# Designing a minibinder against the ribonuclease P protein component

The target was the ribonuclease P protein component from an Acidobacteriota bacterium.

Target sequence: MGGLKSAERLHSRAQFLVIYERGMKMHGRYMTLTALPNAQPFARLGITASRRLGGAVTRNRAKRLIREVFRRNKIAPGFDIVVIPKRELLGASLTALEADYRQILARSVHRARGAQRI

Starting minibinder sequence: MIEKIIALYGELDKKGMNYKEIEKAIKEYFQFSEKDEDENAQFFEEEFSAEVFLKLAKKAEKILGRKLSDEEKRKAFRFLIEFFWDNFGIDVE

Folding the sequences together gives this model.
């Protein structure tokens, strides 16, 4: 199984800003997540992680875990997703992270679709 | 502290200052400590949202003694996010 495709990544700060402006932020046990509808047939992922999480090795591990969870859980095609790891993420099993991610993503998507009235 | 940053941004942007000029002025005014940087990063990660921003913007209006227009609020919101990314140790990937 390969890594995250370029098309599945957010590429610019402008894309992150739009998600913060319009997206539906949800808080989980191990991460926070903001989702916003996009015009693509697939989801895209962005990650922000501060030095509060730890050093570069630690931050890279957190990003790697989040990318793995995203890759294994393609449940929201057509959404841009920004994830912020909490420190508690570093001690969690992959199974616990997947459960948290799926729950908060589903809630964010549900609220985003409720706000998107046509 | 964040409402004071918003208030100062609002005044400096109204004077026509660009991002780099405003960023420099805010950093010189507040002289953020390492503790401030940690607390601001924590707030951004755990608390901050568009809804929270609007509450802080109301506090900034009280500091300024005037209302901020919707456009001024949108500009301040974008500024605040980029300012946090650039100054409080946040990776954006």
């Amino acid at each position: 199984m390969g890594g995250l495709k370029s098309a599945e990544r957010l590429h610019s700060r402008a894309q992150f800003l739009v998600i913060y402006e319009r997206g539906m932020k949800m808080h989980g046990r191990y991460m926070t997540l903001t989702a916003l509808p996009n015009a693509q047939p697939f989801a895209r992922l962005g990650i922000t992680a501060s030095r509060r999480l730890g050093g570069a090795v630690t931050r890279n591990r957190a990003k790697r875990l989040i990318r793995e969870v995203f890759r294994r859980n393609k449940i929201a095609p057509g959404f841009d997703i920004v994830v912020i790891p909490k420190r508690e993420l570093l001690g969690a099993s992959l199974t616990a992270l997947e459960a948290d991610y799926r729950q908060i993503l589903a809630r964010s998507v549900h609220r985003a679709r409720g706000a998107q009235r046509i | 502290m964040i409402e004071k940053i918003i208030a100062l941004y609002g005044e400096l942007d109204k004077k026509g200052m660009n991002y780099k000029e405003i960023e420099k002025a805010i950093k010189e005014y507040f002289q953020f400590s390492e503790k401030d940087e940690d607390e601001n990063a924590q707030f951004f990660e755990e608390e901050f949202s568009a809804e929270v921003f609007l509450k802080l913007a109301k506090k900034a209006e009280k500091i300024l003694g005037r209302k901020l227009s919707d456009e001024e609020k949108r500009k301040a919101f974008r500024f605040l996010i980029e300012f946090f990314w650039d100054n409080f140790g946040i990776d954006v990937e």

All structures and binding effects described here were predicted by computation, not measured in a laboratory.

## Round 1: F77->Y/E93->D

What happened to predicted binding with F77->Y/E93->D was that it went down. In the binder's fifth helix, F77 had rested against target Y20 and E21. Tyrosine stayed against E21, but traded packing with Y20 for a hydrogen bond to its backbone. At the binder's C-terminus, the shorter D93 kept the contacts of E93, including salt bridges to target K63 and R67.

Burying a hydroxyl or shortening an acid's reach could each carry a cost, but the mutations came together, so neither could be blamed alone. The starting design remained the parent sequence.

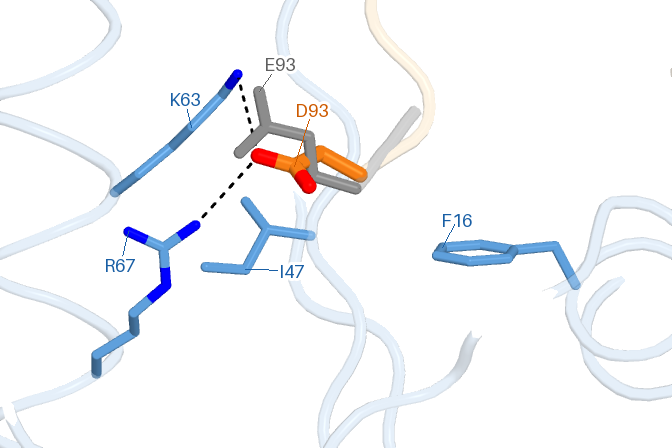
Close-up of E93->D with target F16, I47, K63 and R67, showing the old side chain in gray, the new one in orange and the target's residues in blue. Only one of the repeated predictions is pictured each time, with dashes for its possible hydrogen bonds; the text goes by what most predictions agree on, which may be fewer bonds.

## Round 2: A41->I

With A41->I, the binder was predicted to grip the target better. A41, in the binder's third helix, had touched only target R52, whereas isoleucine reached both R51 and R52. Nearby, binder D38 moved its salt bridge from R52 to R51, and binder E37 also paired with R51.

Arginine carries its charge at the end of a hydrocarbon stalk. The larger nonpolar side chain probably covered those stalks while leaving the charged tips available to acids. A41->I became part of the parent sequence.

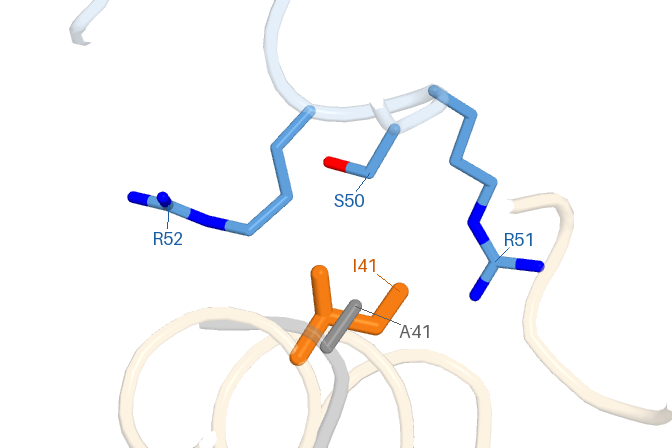
Close-up of A41->I with target S50, R51 and R52.

## Round 3: E93->I

From what the model said, E93->I likely diminished binding. Isoleucine preserved the binder's backbone hydrogen bond to target I47 and still lay against target K63, but it could not form glutamate's salt bridges to K63 and R67. Nonpolar contact apparently did not make up for charge pairing at this basic patch, and the parent sequence kept E93.

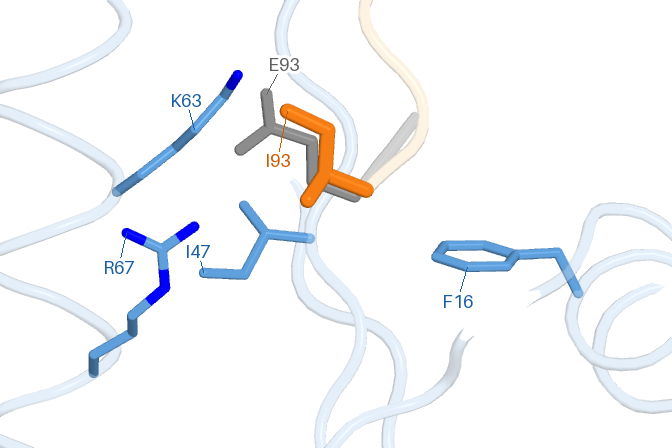
Close-up of E93->I with target F16, I47, K63 and R67.

## Round 4: D91->E

With D91->E present, the binder's modelled hold on the target stayed about the same. Position 91 lay in the binder's short strand. Either acid made a backbone hydrogen bond to target A49, leaned on target R59 and formed salt bridges with R59 and K63. Those long, flexible side chains could plausibly adjust to an extra methylene.

Elsewhere, binder W85 lost contact with target Y20, and binder G89 lost its backbone hydrogen bond to target R51, without evident cost. The mutation was not carried forward.

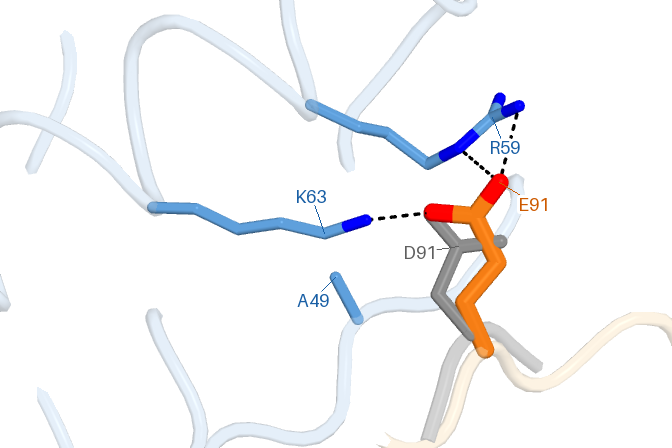
Close-up of D91->E with target A49, R59 and K63.

## Round 5: F48->L/R78->Y

With F48->L/R78->Y, computed binding went up. Binder position 48, in a loop, hydrogen-bonded to target K25 through its backbone, and did so with either side chain. The visible change was in the fifth helix. R78 had only grazed target L17 and E21 in the parent sequence, while Y78 settled against both and hydrogen-bonded to E21.

Tyrosine suits such a mixed surface, offering a ring to the leucine and a hydroxyl to the glutamate. That made it a plausible source of the gain, although neither mutation was tested alone. Both joined A41->I in the parent sequence.

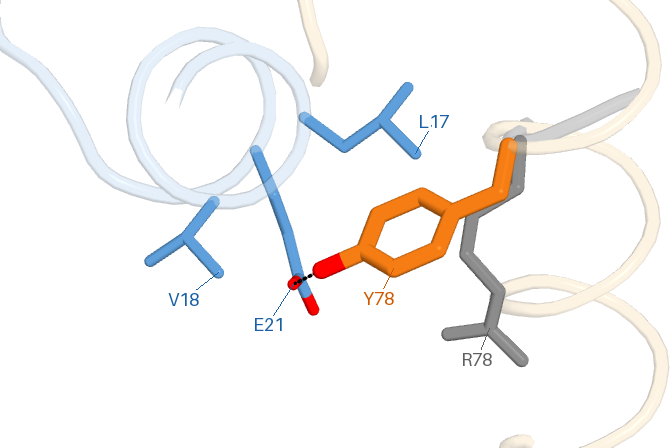
Close-up of R78->Y with target L17, V18 and E21.

## Round 6: F44->H/A50->G

With F44->H/A50->G, the binder was expected to grip the target far worse. F44, in the binder's third helix, had lain against target Y20, while binder A50, in the fourth helix, had only brushed target Y20 and E21. The variant could not be placed reliably on the target, so its contacts could not be read.

Histidine is more polar than phenylalanine, and glycine tends to destabilize helices, so this round alone could not separate the two effects. Both mutations were discarded.

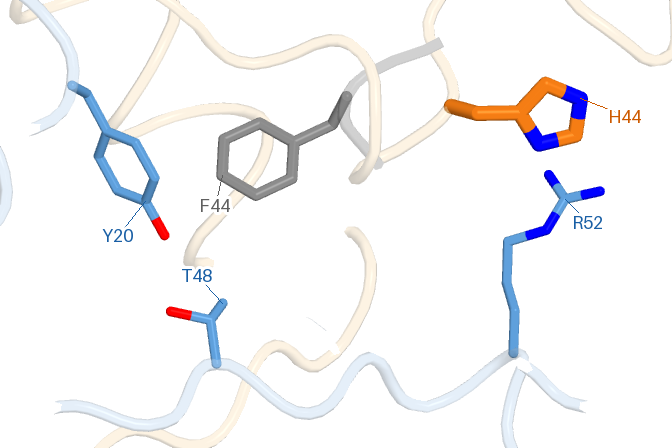
Close-up of F44->H with target Y20, T48 and R52.

## Round 7: I41->E

According to the model, I41->E likely diminished binding by a large margin. Binder I41 had covered target R51 and R52. Glutamate still touched R52 and formed a salt bridge to R51, but the surrounding contacts shifted. Binder D38 switched from R51 to R52, binder E46 lost its salt bridge to R52, and binder E45 lost its hydrogen bond to the backbone of target S50.

The new acid probably competed with acids already serving these arginines, while removing nonpolar cover. A new salt bridge was therefore no guarantee of a better prediction. The parent sequence kept I41.

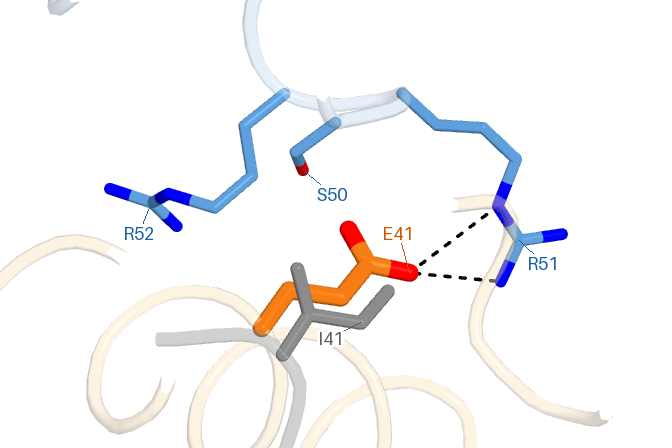
Close-up of I41->E with target S50, R51 and R52.

## Round 8: F88->M

Once F88->M was present, the binder's predicted hold on the target loosened greatly. F88, in a binder loop, had made no lasting contact with the target. M88 gained a backbone hydrogen bond to target R51, as did binder G89, while binder E45 lost its bond to the backbone of target S50.

These small exchanges did not explain so large a drop. The phenylalanine ring may have supported the binder's own structure just ahead of its strand, and it stayed in the parent sequence.

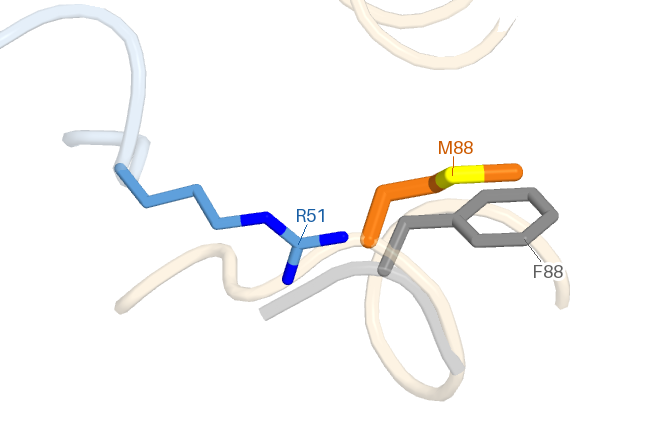
Close-up of F88->M with target R51.

## Round 9: F44->H

What happened to predicted binding with F44->H alone was that it fell sharply. Where binder F44 had sat against target Y20, the histidine variant yielded no dependable bound arrangement. This mutation was thus sufficient to produce a loss like that of round 6, without A50->G.

Histidine is aromatic, but its ring is smaller and its nitrogens need polar partners when buried. The site beside Y20 seemed to require a more hydrophobic ring, and F44 was retained.

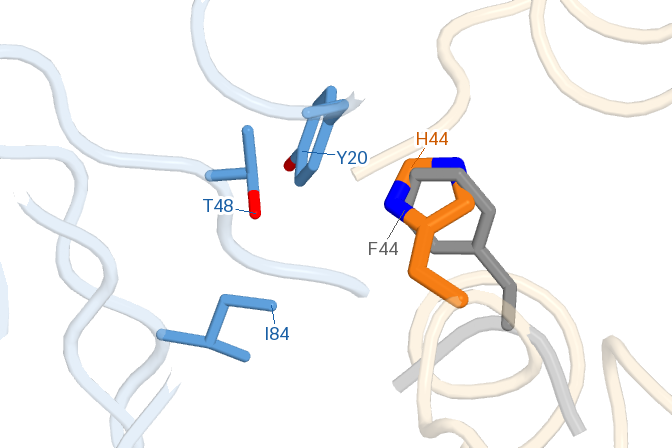
Close-up of F44->H, laid onto the earlier design's pose, with target Y20, T48 and I84.

## Round 10: R66->I

With R66->I, the modelled binder gripped the target about the same. Neither arginine nor isoleucine at this binder loop position made sustained contact with the target, which probably explained the indifference. Binder E45 again lost its hydrogen bond to the backbone of target S50, suggesting that this loss alone had not caused the drops in rounds 7 and 8. The parent sequence was unchanged.

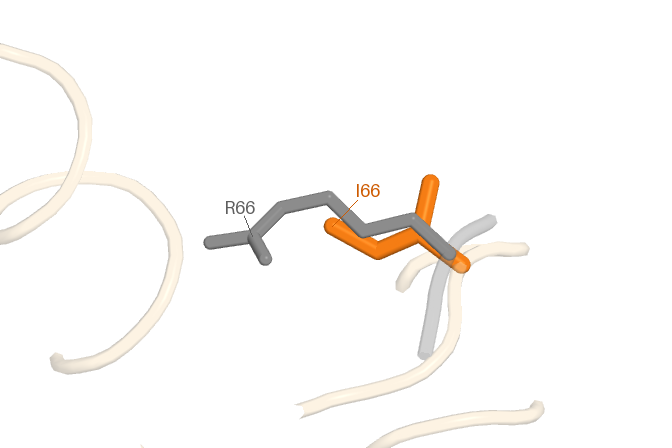
Close-up of R66->I, with no target residue close enough to be drawn.

## Round 11: Q42->E

From what the model said, Q42->E likely had no appreciable effect on binding. Both side chains, on the binder's third helix, rested against target R52, and the added charge produced no new salt bridge. Glutamine and glutamate are nearly the same shape, which was apparently what mattered here. The parent sequence kept Q42.

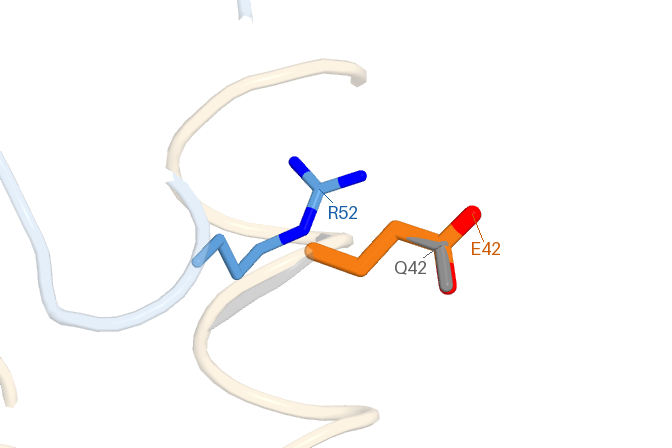
Close-up of Q42->E with target R52.

## Round 12: F44->H/S49->T

With F44->H/S49->T present, the binder's computed hold on the target loosened severely. Binder S49, in a loop, had no persistent target contact, whereas binder F44 had leaned on target Y20. The variant's position on the target was too uncertain to interpret. Since F44->H had done as much alone, little could be learned about threonine, and neither mutation was kept.

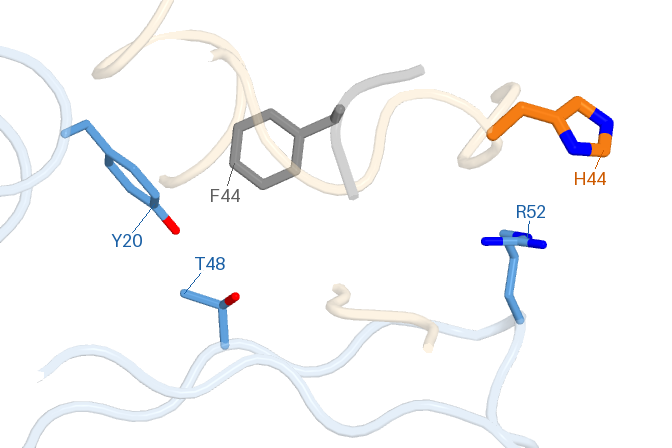
Close-up of F44->H, laid onto the earlier design's pose, with target Y20, T48 and R52.

## Round 13: Q42->E/F44->H

With Q42->E/F44->H, expected binding went far down. These residues of the binder's third helix had contacted target R52 and Y20, respectively, but no trustworthy complex emerged after the change. Each mutation had been tested alone, and the pair behaved like F44->H. An extra acid near the arginine evidently could not replace the phenylalanine, and the parent sequence stood.

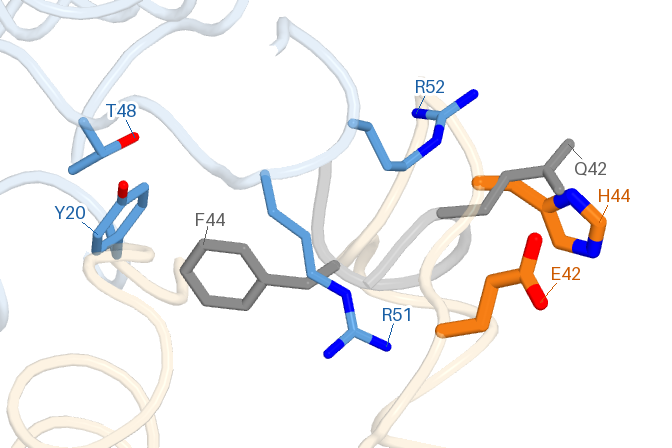
Close-up of Q42->E/F44->H, laid onto the earlier design's pose, with target Y20, T48, R51 and R52.

## Round 14: F44->H/R66->I

With F44->H/R66->I, the binder was predicted to grip the target much worse, and its placement was again unresolved. Binder position 66 had lain away from the interface, and R66->I alone had been neutral. The likely cause was once more the replacement of the binder's phenylalanine beside target Y20. Neither mutation was adopted.

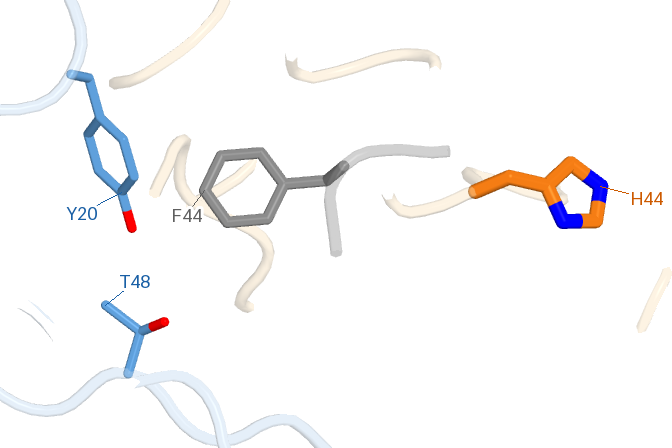
Close-up of F44->H, laid onto the earlier design's pose, with target Y20 and T48.

## Round 15: F44->H/F77->H

The model indicated that F44->H/F77->H likely diminished binding greatly. The two binder phenylalanines had met target Y20 from different helices, with F77 also touching target E21. With both rings made more polar, no reliable binding mode was found. Because F44->H was sufficient for that result, the separate cost of F77->H remained unknown. The parent sequence kept both phenylalanines.

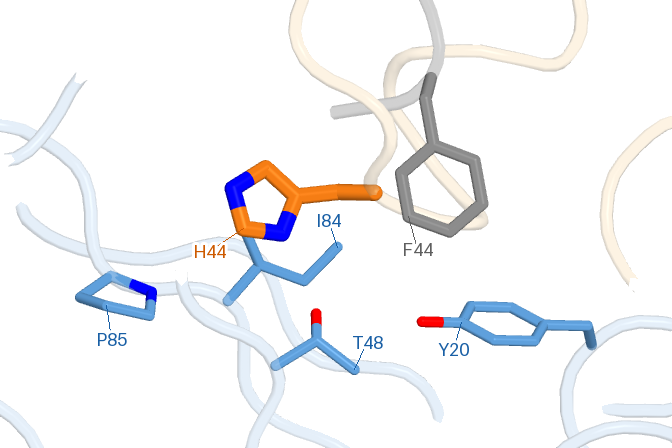
Close-up of F44->H, laid onto the earlier design's pose, with target Y20, T48, I84 and P85.

## Round 16: E93->Y

With E93->Y present, the binder's predicted hold on the target loosened. Tyrosine kept the backbone hydrogen bond to target I47, but lost both the packing against target K63 and the salt bridges to K63 and R67. As with isoleucine in round 3, an uncharged side chain seemed a poor match for this basic patch. E93 stayed in the parent sequence.

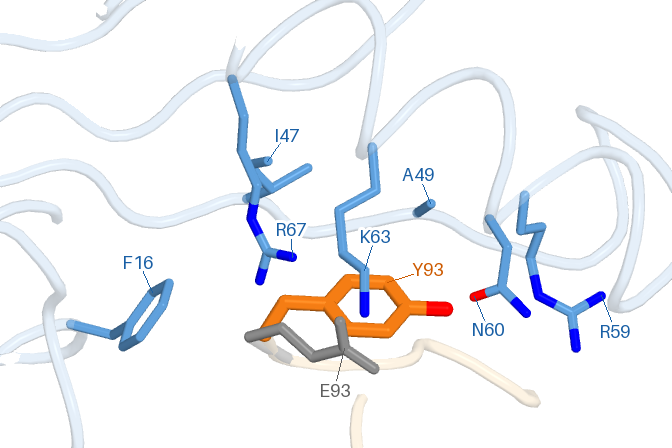
Close-up of E93->Y with target F16, I47, A49, R59, N60, K63 and R67.

## The final design

The best design was the one from round 5, carrying A41->I/F48->L/R78->Y. It was predicted to bind far better than the starting design, with a confidently modelled interface.

Final sequence: MIEKIIALYGELDKKGMNYKEIEKAIKEYFQFSEKDEDENIQFFEEELSAEVFLKLAKKAEKILGRKLSDEEKRKAFYFLIEFFWDNFGIDVE

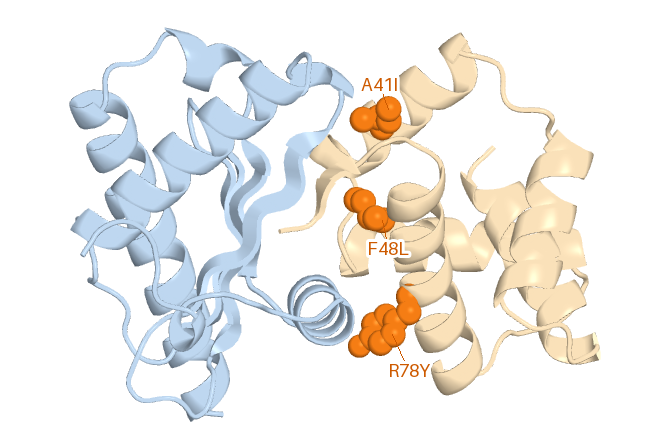
The whole final complex, with the target in pale blue, the binder in pale orange and the side chains that differ from the start as orange spheres.

## What this target wants from a binder

The predictions favored hydrophobic cover for the target helix bearing F16, L17 and Y20, supplied by binder F44, F77, Y78, I81 and W85. Of these, F44 had the clearest support, since every variant with histidine there suffered a large predicted loss. Polar partners lined the edges: binder R74 and Y78 engaged target E21, and binder E82 and D86 paired with target R13.

At target R51 and R52, the predictions favored a nonpolar side chain at binder position 41, with isoleucine the best of those tried. Charge pairing came from the surrounding binder residues E37, D38, E45 and E46, and a further acid at position 42 added nothing.

Along the target strand, the modelled binder made backbone hydrogen bonds to A49 and I47 through positions 91 and 93, with V92 against target F16 and T48. Acids at those positions met target R59, K63 and R67. Either aspartate or glutamate served at 91, while glutamate was favored at 93.

The changes to avoid, according to the predictions, were histidine at binder position 44, an acid at 41, an uncharged residue at 93, and methionine in place of F88, even though that ring made no steady contact with the target.